User: The target is a DUF2934 domain-containing protein from Paracoccaceae.

Target sequence: MAETKEKTPKTPEQTAMRKAVRLVAYTAWLQDFRANNPDATAEQRKVAWTAAKQGEIRKGRKIIKALKRKGYDLTKPERATEAA

Starting binder: SYKNMSKKEIAELFRKNAYNFLKKELGEEKADEKIKEYDKLVAAEAKSGGGSELKIAVLNLFVIVLRVALESASSEGLNVLIRLFWALLDKIN

Reply: All structures here, and all verdicts on whether binding rises, falls or holds, are computed rather than measured.

User: The first trial pairs the binder mutations Phe62Ile and Ile64Phe. Phe62 packs against the target's Leu74, and Ile64 grazes its Gln31. How well does the binder bind afterwards?

Reply: Probably less well. No reliable pose emerges, so the new contacts are unknown, and neither mutation can be singled out. The starting design remains the template, the best design so far.

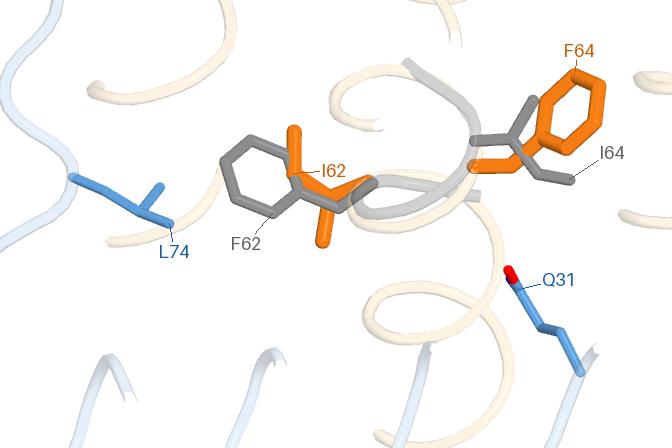
Phe62Ile and Ile64Phe with target Gln31 and Leu74; old side chains are gray, new ones orange and target residues blue. In every panel, a dashed line is a polar contact in that particular model; some don't hold up in repeat predictions, and the text doesn't count them.

User: Arg67 hydrogen-bonds to the target's Gln31 and Ala28 backbone, rests against Ala28, and forms a salt bridge with Asp32. What does Arg67Leu do to complex formation?

Reply: Complex formation is predicted to be disfavoured, and the pose becomes uncertain. Leucine has neither the charge nor the hydrogen-bond donors to serve this polar patch, which likely explains the loss. Arg67 stays.

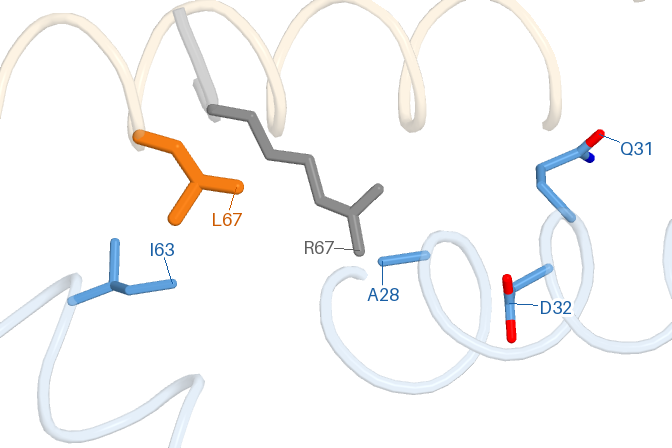
Arg67Leu with target Ala28, Gln31, Asp32 and Ile63.

User: Asn79, in the binder's fourth helix, lies against the target's Tyr72. Does Asn79Lys strengthen the hold?

Reply: No, predicted binding stays roughly where it was. Lysine leans on the same tyrosine, and its charge appears to add little. The template is unchanged.

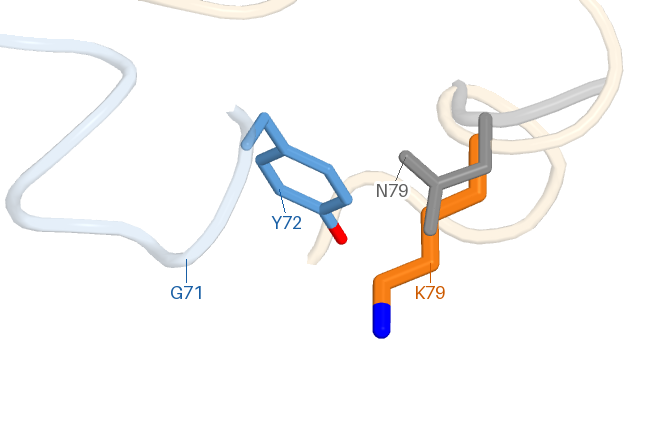
Asn79Lys with target Gly71 and Tyr72.

User: Leu70, in the third helix, touches the target's Ile63, Ala66 and Leu67. Is Leu70Val bad news?

Reply: No, good news: predicted binding rises, and this becomes the template. Valine touches only Ile63 in this model, so the contacts don't explain the gain. A smaller hydrophobic side chain may simply sit more comfortably against that target helix.

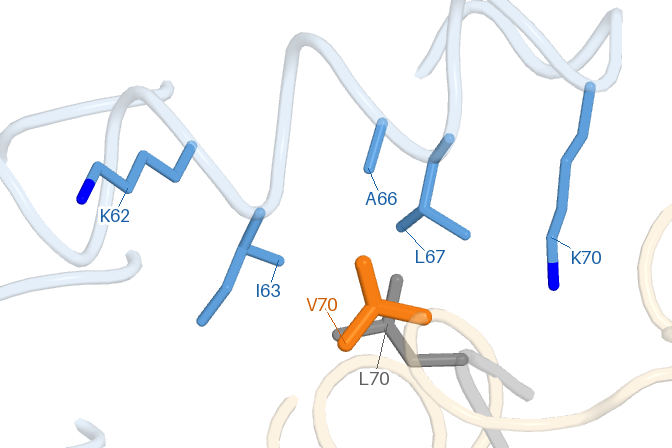
Leu70Val with target Ile63, Ala66 and Leu67.

User: Ala69 makes a backbone hydrogen bond to the target's Lys70. Would swapping the template for the Ala69Gly variant improve things?

Reply: No, it is a predicted setback and is dropped. The hydrogen bond survives, so the cause may lie within the binder, where flexible glycine could loosen the end of the third helix.

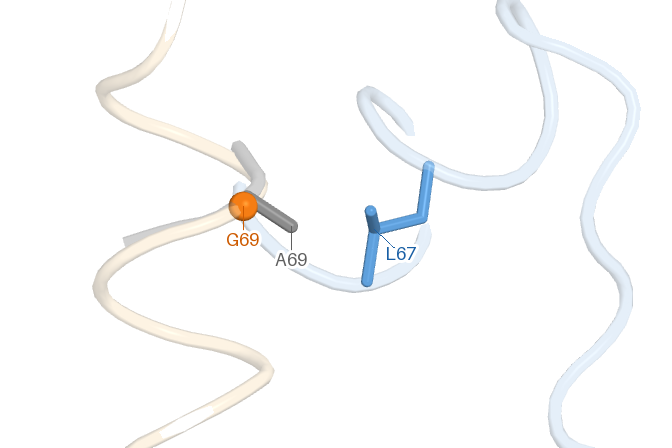
Ala69Gly with target Leu67.

User: Leu66 nestles against the target's Leu67 and Leu74. How well does the binder bind after Leu66Phe?

Reply: Probably far less well, and no dependable pose is found. Phenylalanine is hydrophobic too, but its rigid ring may be too bulky for the space beside those leucines. Leu66 stays.

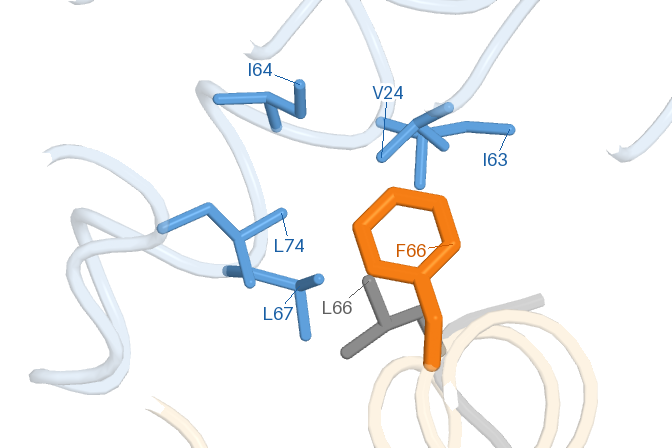
Leu66Phe with target Val24, Ile63, Leu67 and Leu74.

User: Ile64 only brushes the target's Gln31. What is the outlook for complex formation with Ile64Val?

Reply: It is predicted to be essentially unaffected. Valine makes the same glancing contact, suggesting that the lost carbon does little at the interface. The template keeps isoleucine.

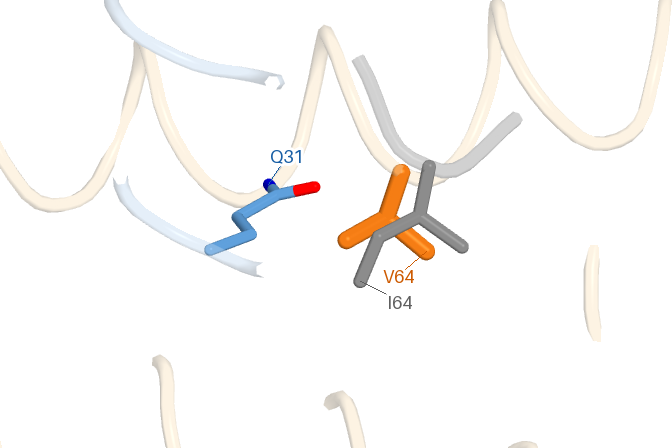
Ile64Val with target Gln31.

User: Back to Leu66, beside the target's Leu67 and Leu74. Does Leu66Asn tighten the grip?

Reply: No, predicted binding gets much weaker, and the mutation is discarded. Asparagine still touches both leucines, and the binder's Arg83 gains a contact with target Ala83. Burying a polar amide against hydrocarbon is probably costly. Together with the phenylalanine result, this suggests the site demands both the right size and a nonpolar surface.

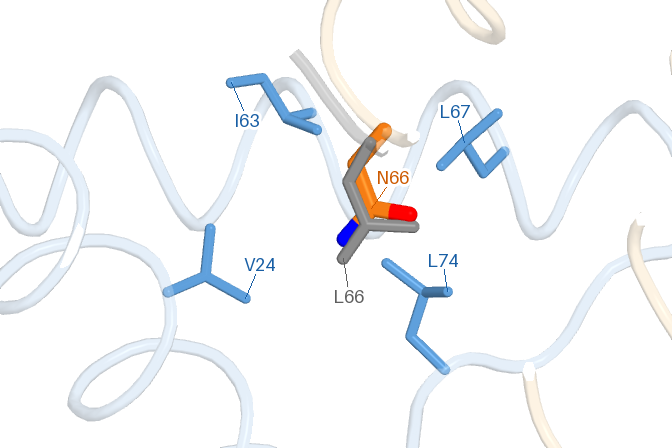
Leu66Asn with target Val24, Ile63, Leu67 and Leu74.

User: Ala69 and the nearby loop residue Ser72 each make a backbone hydrogen bond to the target's Lys70. Does combining Ala69Glu with Ser72Ala hurt?

Reply: No, binding is predicted to rise, and both mutations join the template. The backbone bonds persist, while Glu69 adds a salt bridge to target Lys70 and packs against target Leu67 and Tyr72. The binder's Ser75 stops packing on that tyrosine. Glutamate's reach and charge offer a plausible explanation, though this trial cannot separate the two mutations.

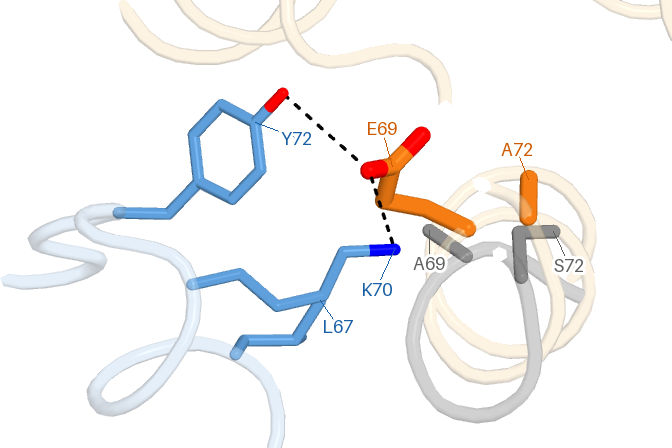
Ala69Glu and Ser72Ala with target Leu67, Lys70 and Tyr72.

User: Leu59 contacts the target's Leu23, and Leu78 its Tyr72. Would Leu59Trp with Leu78Glu be an upgrade?

Reply: No, the prediction is a step back, so neither is kept. Trp59 spreads over target Leu23, Val24 and Thr27, hydrogen-bonding to the last, but Glu78 finds no steady partner. The binder shifts: its Leu66 loses target Leu74, and its Glu69 loses target Leu67 and Tyr72, despite some new contacts elsewhere. Tryptophan's bulk, the loss of a hydrophobic contact at 78, or both could be responsible.

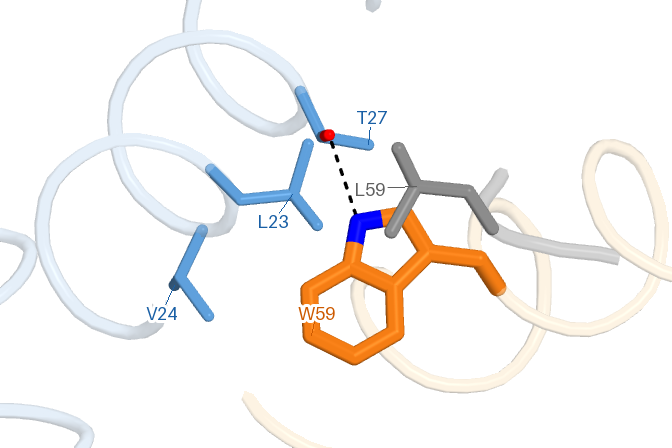
Leu59Trp with target Leu23, Val24 and Thr27.

User: The loop residue Glu76 has no lasting target contact, while Asp90 forms a salt bridge with the target's Lys76. How is binding after Glu76Asp and Asp90Phe?

Reply: Probably weaker, and the template stands. Asp76 just grazes target Tyr72, and Phe90 has no steady contact. The binder's Trp86 also loses its hydrogen bond to the target's Leu74 backbone and its packing on Thr75 and Lys76. The salt bridge may help hold that stretch in place, although neither mutation is tried alone.

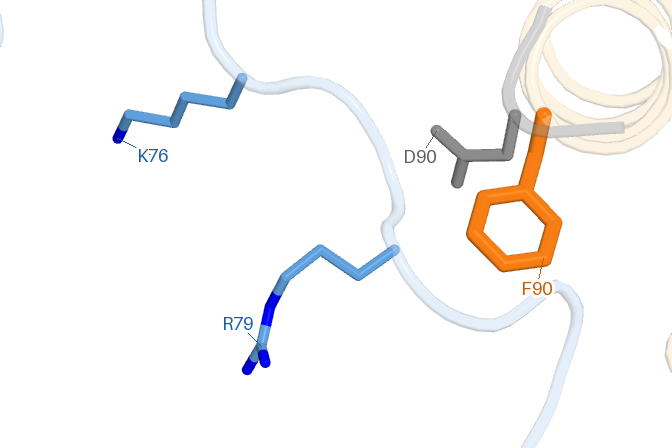
Asp90Phe with target Lys76 and Arg79.

User: Glu69 touches the target's Leu67 and Tyr72, and holds its Lys70 by a salt bridge and a backbone hydrogen bond. How does Glu69Asp affect complex formation?

Reply: It is predicted to be disfavoured, so Glu69 stays. Aspartate keeps no steady target contact. The binder's Val70 and Glu71 pick up backbone bonds to target Lys70, and Glu71 pairs with target Arg69, but packing on target Gln31, Ile63 and Leu74 is lost. Charge alone seems insufficient: aspartate is shorter and, like glycine, less suited to a helix.

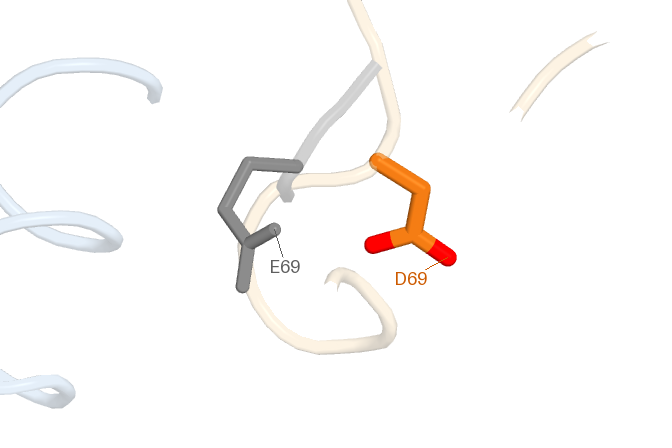
Glu69Asp, with the old binder laid onto the new pose and no target residue close enough to draw.

User: Lys3 has no steady contact in this template, and Arg67 engages the target's Ala28, Gln31 and Asp32. Do Lys3Arg and Arg67Pro strengthen the hold?

Reply: No, predicted binding falls sharply, no trustworthy pose remains, and both are dropped. Proline is the likelier cause, since it removes arginine's polar bonds, as leucine did, and can also disrupt the helix. Still, the effect of Lys3Arg is not isolated.

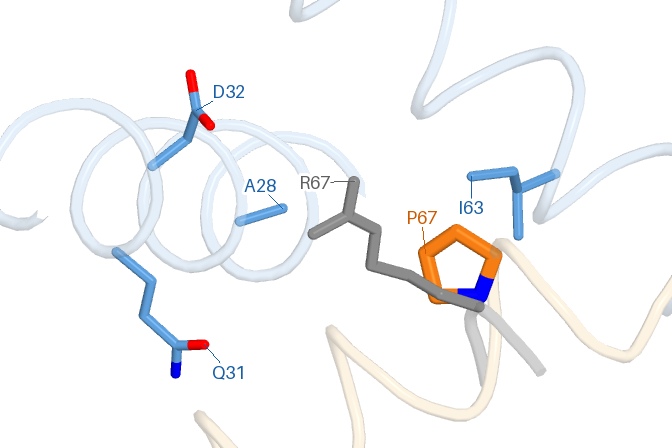
Arg67Pro with target Ala28, Gln31, Asp32 and Ile63.

User: Leu78 rests on the target's Tyr72. Is Leu78Ser bad news for binding?

Reply: Yes, binding is predicted to suffer badly, so Leu78 stays. Ser78 makes a backbone hydrogen bond to the tyrosine, but the binder's Ser75 loses its own, and Asn79 trades packing on that ring for a bond to the target's Asp73 backbone. The ring seems to need hydrophobic cover, which neither serine nor the earlier glutamate supplies.

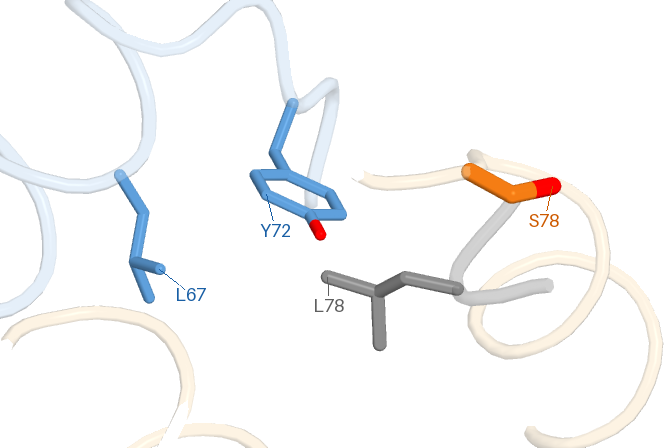
Leu78Ser with target Leu67 and Tyr72.

User: Ile56, in the third helix, makes no steady contact with the target. Would the Ile56Glu variant improve on the template?

Reply: Yes, it is a predicted improvement and becomes the template. Glu56 forms a salt bridge with target Arg34, which probably turns an idle position into a useful one at the edge of the interface.

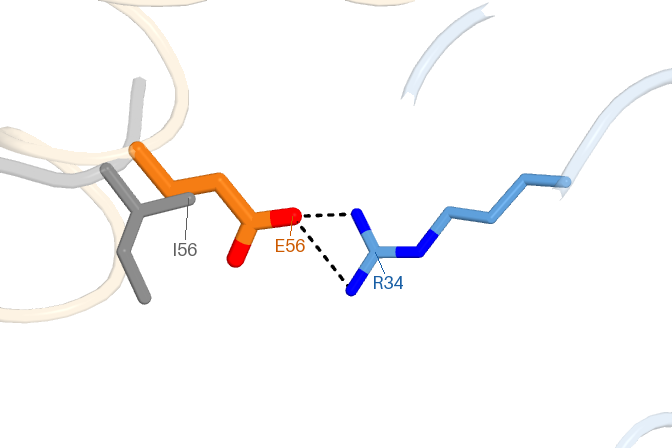
Ile56Glu with target Arg34.

User: Leu59 sits against the target's Leu23. How well does the binder bind after Leu59Lys?

Reply: Probably better than before, and the mutation is kept. Lysine still packs on Leu23 and gains no new partner, so the contacts leave the improvement unexplained. Its hydrocarbon stem may preserve the packing while its charged tip faces water.

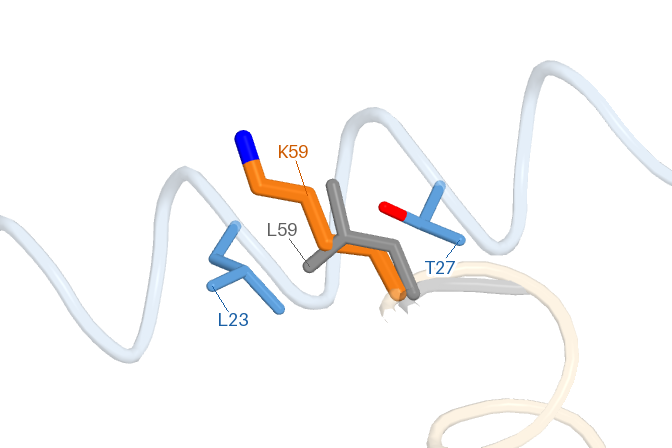
Leu59Lys with target Leu23 and Thr27.

User: Which design is best overall, and what does this target want from a binder?

Reply: The best carries Ile56Glu, Leu59Lys, Ala69Glu, Leu70Val and Ser72Ala. It is predicted to bind far better than the starting design, with a confidently modelled interface.

Final binder: SYKNMSKKEIAELFRKNAYNFLKKELGEEKADEKIKEYDKLVAAEAKSGGGSELKEAVKNLFVIVLRVEVEAASSEGLNVLIRLFWALLDKIN

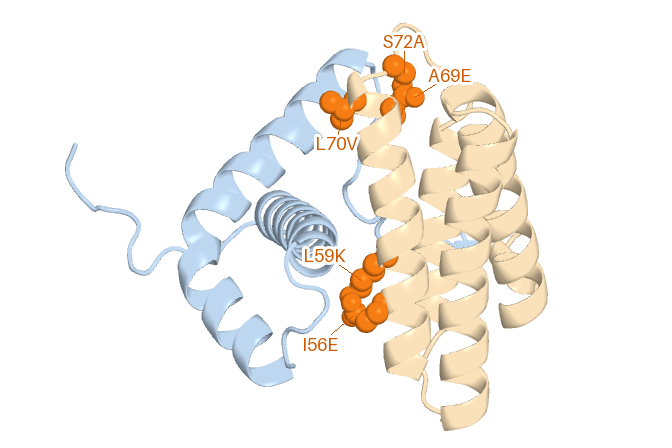
The final complex, with the target pale blue, the binder pale orange and side chains that differ from the start shown as orange spheres.

The predictions favour a closely fitted hydrophobic centre. The binder's Leu66 meets target Leu67 and Leu74, Leu78 covers target Tyr72, and a compact valine suits position 70, where it finally lies against target Ala66 and Leu67. The binder's Phe62, Val63, Ile82 and Trp86 add packing, though none is tested alone.

Around that centre, they favour long charged side chains: Arg67 for target Gln31 and Asp32, Glu69 for target Lys70, Lys59 along target Leu23, and probably Asp90 for target Lys76. Glutamate is also favoured at binder position 56, although its salt bridge to target Arg34 is not seen in the final model. Binder positions 64 and 79 tolerate valine and lysine, respectively.

In the binder, the predictions argue against an aromatic ring or polar amide at 66, a small polar residue at 78, glycine or aspartate at 69, and giving up the arginine at 67.